The target is a thioredoxin-dependent peroxiredoxin from Sutterellaceae, and the starting design is an 84-residue minibinder.

Target sequence: MTDGRDLKAGDKAPDFELMTDAGESVRLSELRGHKVILYFYPEDNTPGCTAQAQDFRDTIKDFKALGYSIYGVSNDNQASHCDFRDRYKLTFPLLCDTDRTVSNLYGVMTEQVKDGKPRIRIERSTFVIDENGVLTHVLRNVVARVHVGELLKLLSGKDA

Starting design: SYEREVEDFLKELGVSPGEARKSARIIARVLREQFGVKERLFLPVVKEVVRRLEEKGELDLNNLVNDMFDQFEWNKEEILRAVQ

The predicted pose of the binder on its target:
């Protein structure tokens, strides 16, 4: 069994099926032929997550011009995602990983102990997936306020 | 420079030299460009946020930059008043 924390460029992206905020089912293996940006974020409506989503919204035409579709993933439910999308006029699907199965599959869950009690934290991460379902970039622990701009430069071939 | 002050502080906290330089650059850029914080206040703001995280038992050097911006934005008026 491949540990999600060991995912790297060149690996096949683990398949999954999740419901969107719109109630549609998305299965990654059915997206072959399309490039995908799959990003995981901790929680709807928090400052960093909002800034990141707004940055994706504001640059979505640039990503589409490069052939990418964007999917956001958190463990918030459909109602929360609908509210988040409506409030900030988001233009891409939000996937409901309410039982954290896909977050675990992609190795983006970390555990910390606070006051003797375990707490689960979602590591802000982005997985770039090509038309064959293969990971081309695995970007972990990204900084919400600068990540989208950096990602766009990376994928447009302007990387130093 | 004010960015260098932040970098040195992060090293004192135990952040590796390479990561401290990278983090300080991002912190300076975001505080200046997104939050409009004057450069002379970079270090005071960072110190106040770290102090608040330590008090809550929530300081995690591996997620410091994201936690710091969230903490700063959540408590912006209080933090700026405290450091000015």
């Amino acid at each position: 069994m491949t540990d999600g924390r060991d995912l790297k460029a060149g690996d096949k992206a683990p398949d999954f099926e999740l419901m969107t905020d719109a109630g549609e089912s998305v299965r990654l293996s059915e997206l072959r032929g399309h490039k995908v940006i799959l990003y995981f974020y901790p929680e709807d409506n928090t400052p960093g997550c909002t800034a990141q989503a707004q940055d994706f919204r504001d640059t979505i035409k640039d990503f589409k011009a490069l052939g990418y579709s964007i999917y956001g993933v958190s463990n918030d439910n459909q109602a929360s995602h609908c509210d988040f999308r409506d409030r900030y006029k988001l233009t891409f699907p939000l996937l409901c990983d309410t039982d954290r199965t896909v977050s675990n599959l992609y190795g983006v869950m970390t555990e910390q102990v606070k006051d003797g009690k375990p707490r689960i934290r979602i590591e802000r991460s982005t997985f770039v997936i090509d038309e064959n379902g293969v990971l081309t970039h695995v970007l972990r622990n990204v900084v919400a306020r600068v990540h989208v701009g950096e990602l766009l430069k990376l994928l447009s071939g302007k990387d130093a | 420079s004010y960015e260098r002050e932040v970098e040195d502080f992060l090293k004192e906290l135990g952040v590796s030299p390479g990561e401290a330089r990278k983090s300080a650059r991002i912190i300076a850029r975001v505080l200046r460009e997104q939050f409009g914080v004057k450069e002379r206040l970079f270090l005071p703001v960072v110190k106040e946020v770290v102090r608040r995280l330590e008090e809550k038992g929530e300081l995690d050097l591996n997620n410091l930059v994201n936690d710091m911006f969230d903490q700063f934005e959540w408590n912006k008026e209080e933090i700026l008043r405290a450091v000015q």

The binder sits against the target mainly through its second and fourth helices. Binder residues Ile26, Val30, Gln34, Phe35, Val65, Asn66 and Phe69 gather around the target loop from Val142 to Val146, while Asp70 and Glu73 meet a target helix at Pro47. Salt bridges join binder Arg29, Glu58, Asp67 and Glu73 to target Glu150, Lys114, Arg121 and Arg145, respectively.

All structures and outcomes here are computed predictions, untested by experiment. Each design makes one change to the incumbent, the best design so far, and is compared with it.

## Position 71

What happens on changing glutamine 71 to methionine, in the binder's fourth helix?

Prediction: The change is predicted to strengthen binding, and this design becomes the incumbent. Neither side chain keeps in contact with the target, so the interface does not explain the gain. Methionine favors helices and may help the binder hold its shape.

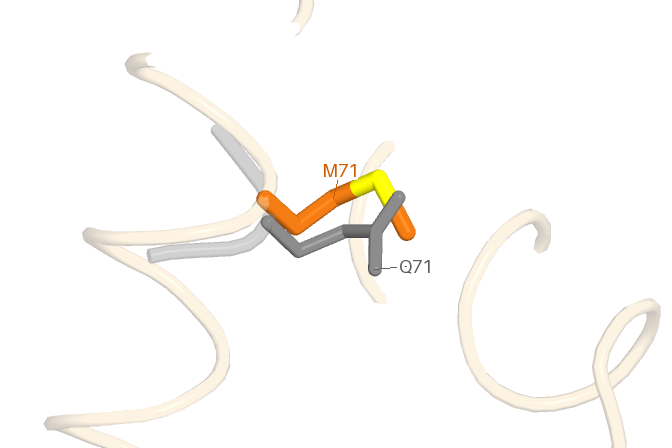
Glutamine 71 to methionine, with no target residue near enough to draw; close-ups show the old side chain in gray, the new in orange and target residues in blue. Here and below, any dashes link polar atoms that lie close in one sampled model; only those that persist from model to model count as bonds in the text.

## Position 47

Does changing lysine 47 to arginine, in the binder's third helix, matter?

Prediction: It is predicted to be neutral, and Lys47 stays. Both side chains are positively charged, and neither engages the target.

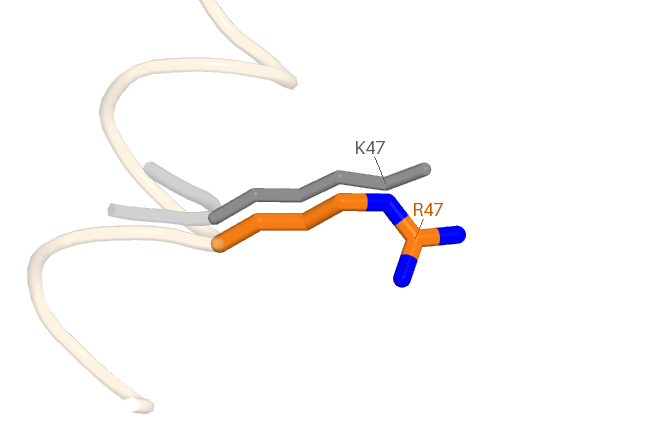
Lysine 47 to arginine, with no target residue close by.

## Position 73

How does the binder fare on changing glutamate 73 to valine, in the fourth helix?

Prediction: This is a better predicted binder and takes over as incumbent, keeping Met71. Valine preserves the contact with target Pro47 but gives up the salt bridge to Arg145. Binder Gln34 also loses its packing against Arg145, though not its hydrogen bonds, and Phe69 loses touch with target Val143. These losses do not explain a gain, but a compact, uncharged side chain may suit the nonpolar proline ring better than glutamate does.

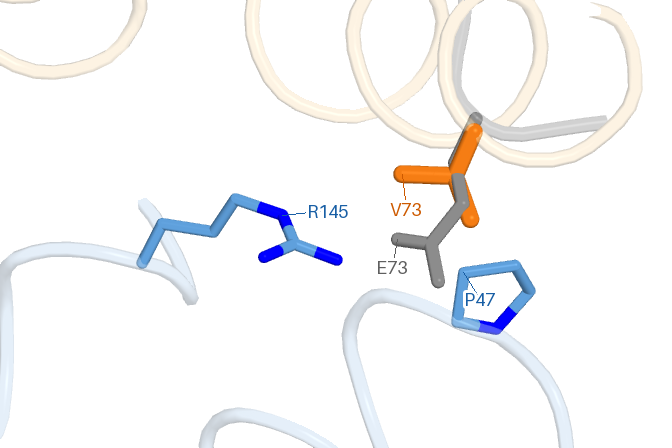
Glutamate 73 to valine, with target Pro47 and Arg145.

## Position 58

What comes of changing glutamate 58 to asparagine, in a binder loop?

Prediction: Predicted binding is about the same, so Glu58 remains. Asparagine still rests against target Lys114 but cannot form glutamate's salt bridge with it, and the bridge from binder Asp67 to target Arg121 also goes. Neither pairing seems essential here, perhaps because water competes for exposed charges.

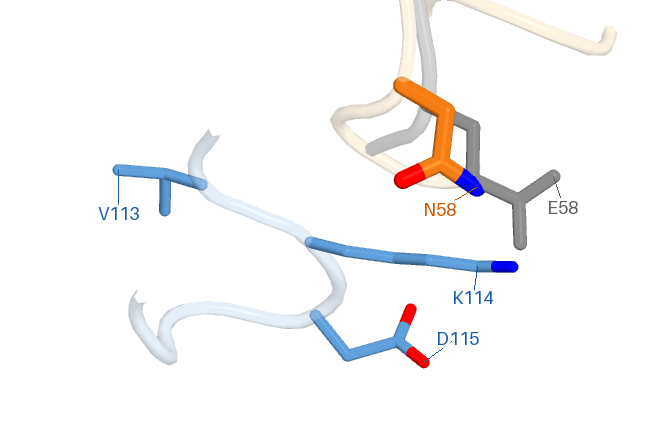
Glutamate 58 to asparagine, with target Val113, Lys114 and Asp115.

## Position 56

What about lysine 56 to isoleucine, in the third helix?

Prediction: The change is predicted to be neutral and is not kept. Both residues only graze target Asp115, so the positive charge probably contributes little.

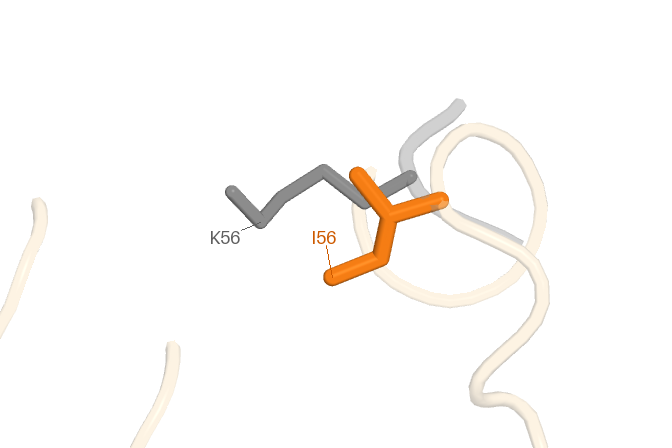
Lysine 56 to isoleucine, with no target residue near enough to show.

## Position 63

How does the complex respond to changing asparagine 63 to lysine, in the loop before the fourth helix?

Prediction: Lysine is predicted to destabilize the complex, and Asn63 stays. Both side chains lie against target Arg121, but with lysine the incumbent's salt bridge from binder Asp60 to that arginine disappears. A positive charge beside the positive Arg121 is a plausible cause of the decline.

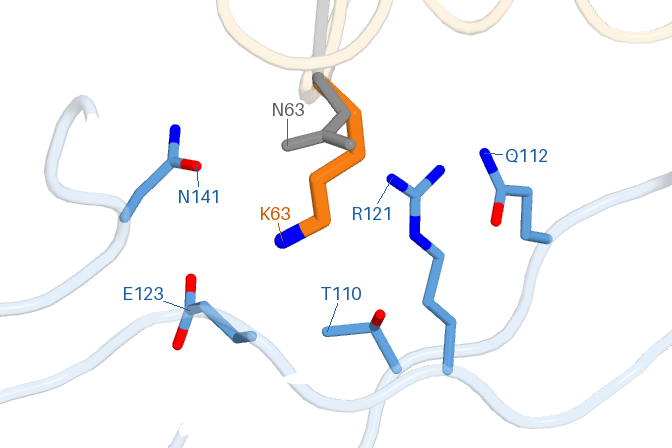
Asparagine 63 to lysine, with target Thr110, Gln112, Arg121, Glu123 and Asn141.

## Position 34

What is the effect of changing glutamine 34 to leucine, in the second helix?

Prediction: It is predicted to weaken binding, so the incumbent stands. Glutamine hydrogen-bonds to both the backbone and the side chain of target Arg145. Leucine has no polar group for this and only brushes the arginine. New packing between binder Asp60 and target Gln112 apparently does not compensate.

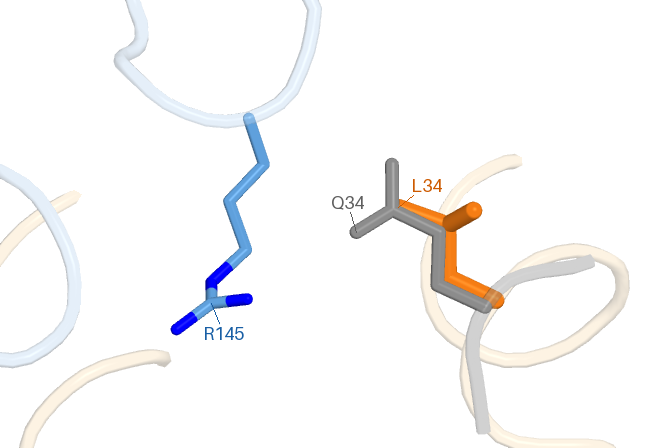
Glutamine 34 to leucine, with target Arg145.

## Position 70

What follows from changing aspartate 70 to alanine, in the fourth helix?

Prediction: The change is predicted to be strongly deleterious and is discarded. Aspartate sits against target Pro47 and hydrogen-bonds to the backbone of Gly48, a bond that alanine's methyl group cannot make. The altered binder cannot be placed reliably on the target, so its contacts are unknown, but the result suggests that Asp70 is an anchor.

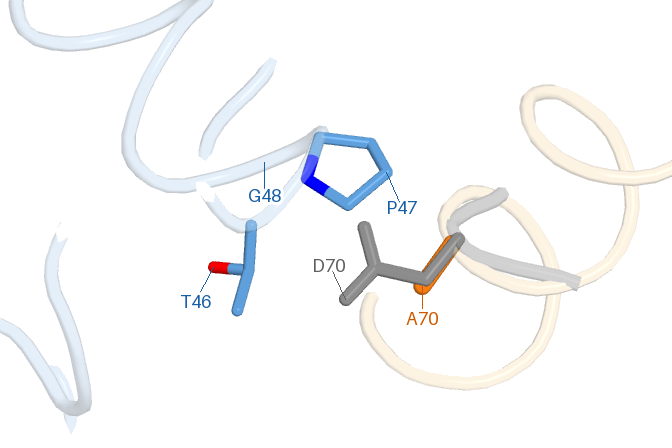
Aspartate 70 to alanine, laid onto the incumbent's pose, with target Thr46, Pro47 and Gly48.

## Position 35

What does changing phenylalanine 35 to tryptophan do in the second helix?

Prediction: It leaves predicted binding essentially unchanged, and Phe35 is retained. The larger ring lies against target Arg145 as the smaller one does, and binder Phe69 regains contact with target Val143. There seems to be room for the extra bulk, but no reward.

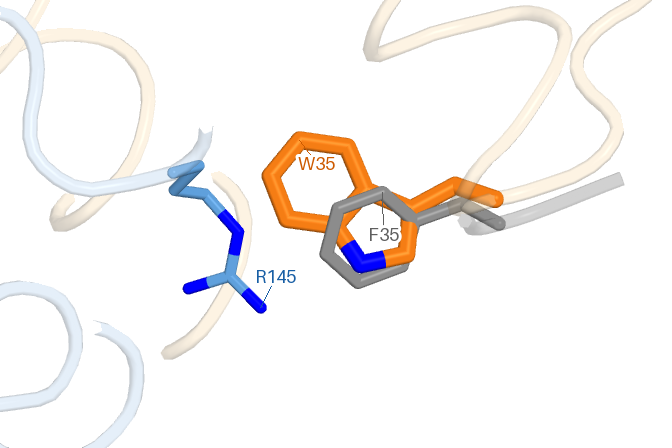
Phenylalanine 35 to tryptophan, with target Arg145.

## Position 35 again

And phenylalanine 35 to tyrosine?

Prediction: This design is a poorer predicted binder and is set aside. Tyrosine hydrogen-bonds to target Arg145 in place of phenylalanine's packing, while binder Gln34 loses its bond to that side chain. The hydroxyl may compete with Gln34, replacing a better arrangement around the arginine.

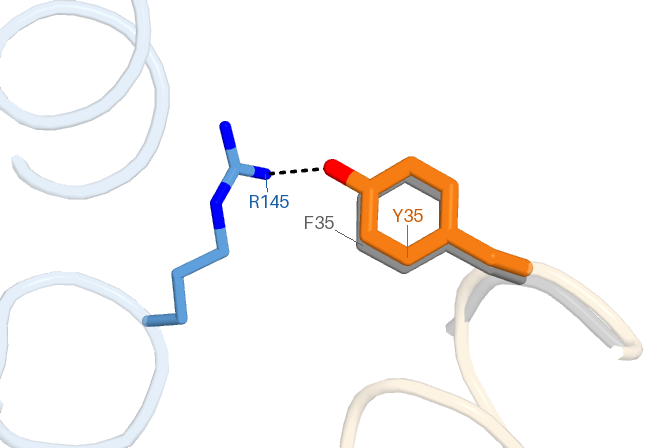
Phenylalanine 35 to tyrosine, with target Arg145.

## Position 34 again

What happens on changing glutamine 34 to tyrosine?

Prediction: Binding is predicted to weaken greatly, and Gln34 stays. The ring leans on target Arg145 without making glutamine's hydrogen bonds, and binder Phe69 loses its contact with that arginine. As with leucine, the missing bonds probably matter, and the bulky ring may add to the cost by disturbing its neighbors.

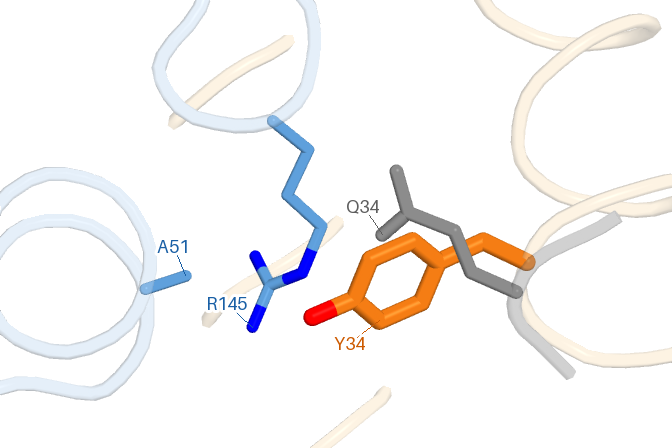
Glutamine 34 to tyrosine, with target Ala51 and Arg145.

## Position 52

Does changing arginine 52 to lysine, in the third helix, make a difference?

Prediction: The swap is predicted to be neutral and is not carried forward. It conserves the charge at a position where neither residue has a lasting contact with the target.

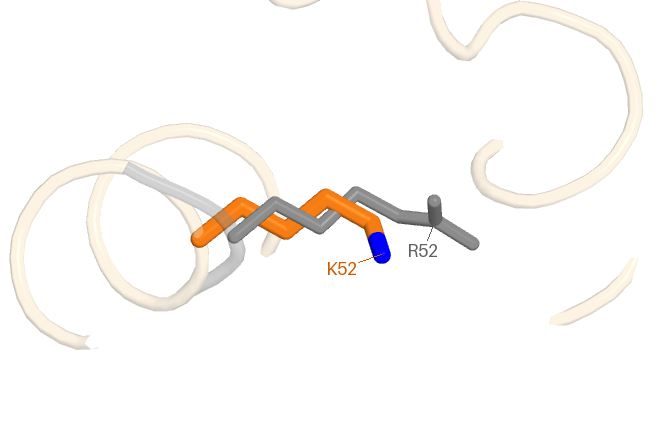
Arginine 52 to lysine, with no target residue in range.

## Position 73 again

How does changing valine 73 to threonine compare?

Prediction: The complex is predicted to be about as stable, so Val73 remains. Threonine has valine's branched shape, keeps the contact with target Pro47 and adds a hydrogen bond to Arg145. Considered alongside glutamate, this suggests that a small, uncharged side chain matters more here than a polar link to the arginine.

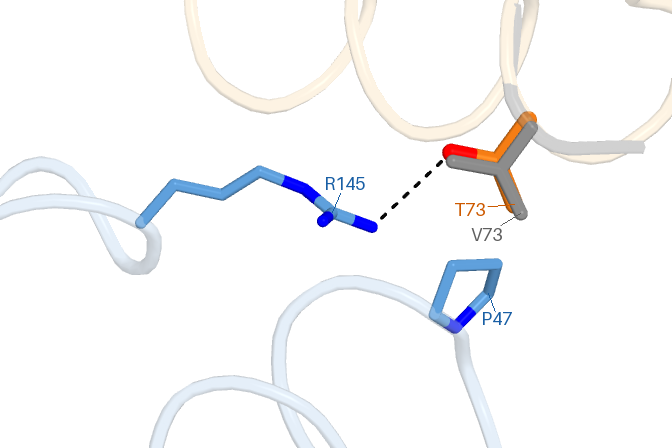
Valine 73 to threonine, with target Pro47 and Arg145.

## Position 58 again

What results from changing glutamate 58 to phenylalanine?

Prediction: Predicted binding holds level, and the incumbent is unchanged. The ring keeps contact with target Lys114 without the salt bridge. Lysine's long hydrocarbon stem can plausibly accommodate nonpolar neighbors as well as polar ones.

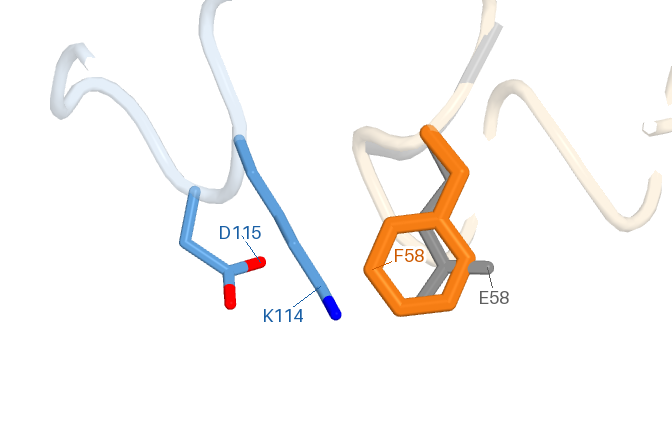
Glutamate 58 to phenylalanine, with target Lys114 and Asp115.

## Position 63 again

What about asparagine 63 to valine?

Prediction: Valine is predicted to be neutral and is not adopted. The contact shifts from target Arg121 to Gln112, binder Glu58 comes near the like-charged target Asp115, and the Asp60 salt bridge to Arg121 is lost. Lysine also loses that bridge, so its poorer result more likely reflects its charge or length.

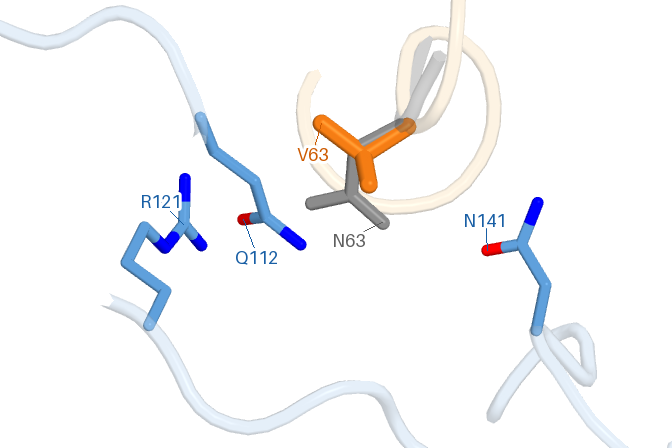
Asparagine 63 to valine, with target Gln112, Arg121 and Asn141.

## Position 29

How does the binder respond to changing arginine 29 to lysine, in the second helix?

Prediction: It is neither a better nor a poorer predicted binder, and Arg29 stays. In the incumbent, the arginine rests against target Val146 and no longer forms its starting salt bridge with Glu150. Lysine loses the Val146 contact too, which suggests that it adds little.

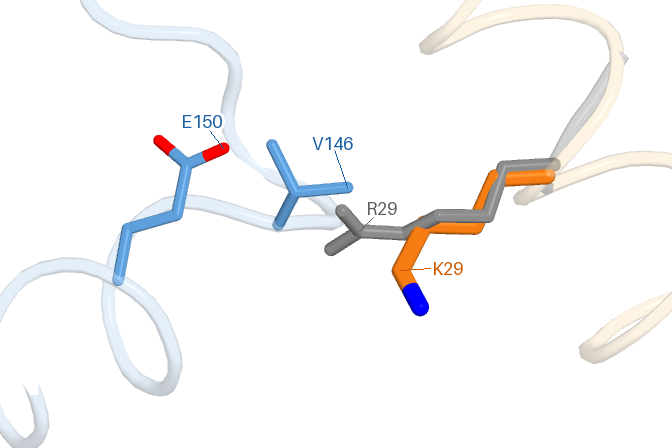
Arginine 29 to lysine, with target Val146 and Glu150.

## Position 58 once more

What does changing glutamate 58 to valine bring?

Prediction: The change is predicted to be neutral, leaving Glu58 in place. Valine touches target Lys114 without a salt bridge, and binder Gly57 gains a backbone-to-backbone hydrogen bond with target Asp115. Like asparagine and phenylalanine, it suggests that the charge here is dispensable.

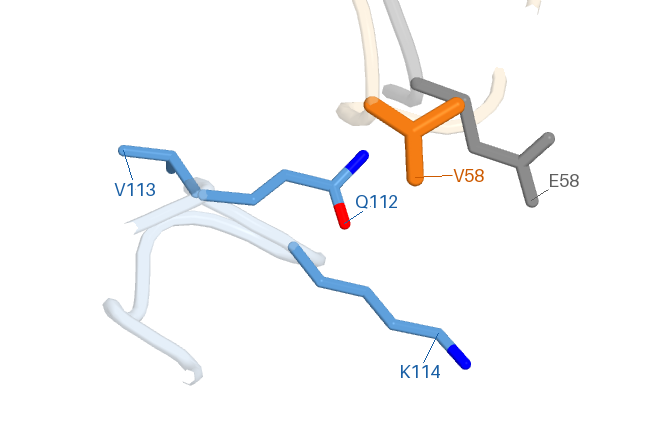
Glutamate 58 to valine, with target Gln112, Val113 and Lys114.

## The best design

The best design combines glutamine 71 to methionine with glutamate 73 to valine. It is a far better predicted binder than the start, with a confidently modelled interface.

Final sequence: SYEREVEDFLKELGVSPGEARKSARIIARVLREQFGVKERLFLPVVKEVVRRLEEKGELDLNNLVNDMFDMFVWNKEEILRAVQ

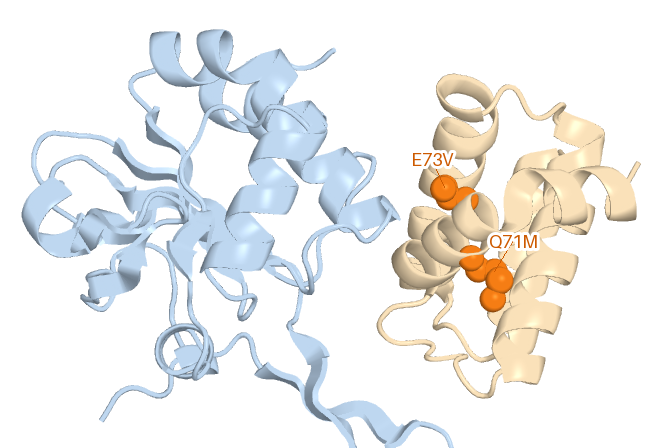
The final complex, with the target in pale blue, the binder in pale orange and the side chains that differ from the start as orange spheres.

## What does this target want from a binder?

The predictions favor hydrogen bonds to the target's backbone: binder Asp70 to Gly48, and Gln34 to Arg145, whose side chain it also engages. They favor phenylalanine or tryptophan at binder position 35, against Arg145, and a small, uncharged valine or threonine at 73, beside target Pro47. Methionine is preferred to glutamine at 71, for reasons the contacts do not reveal.

Other parts of the modelled interface were never varied. Binder Ile26, Val30, Val65 and Phe69 cover target Val143, Arg145 and Val146; Asn66 bonds to the backbone of target Val142 and Ala144; Trp74 meets target Pro47; and Asp60 and Asp67 pair with target Arg121.

Binder positions 29, 47, 52, 56 and 58 tolerate the changes tried, and the salt bridge to target Lys114 appears optional. The predictions argue most strongly against alanine at 70 and tyrosine at 34, and also against leucine at 34, tyrosine at 35 and lysine at 63.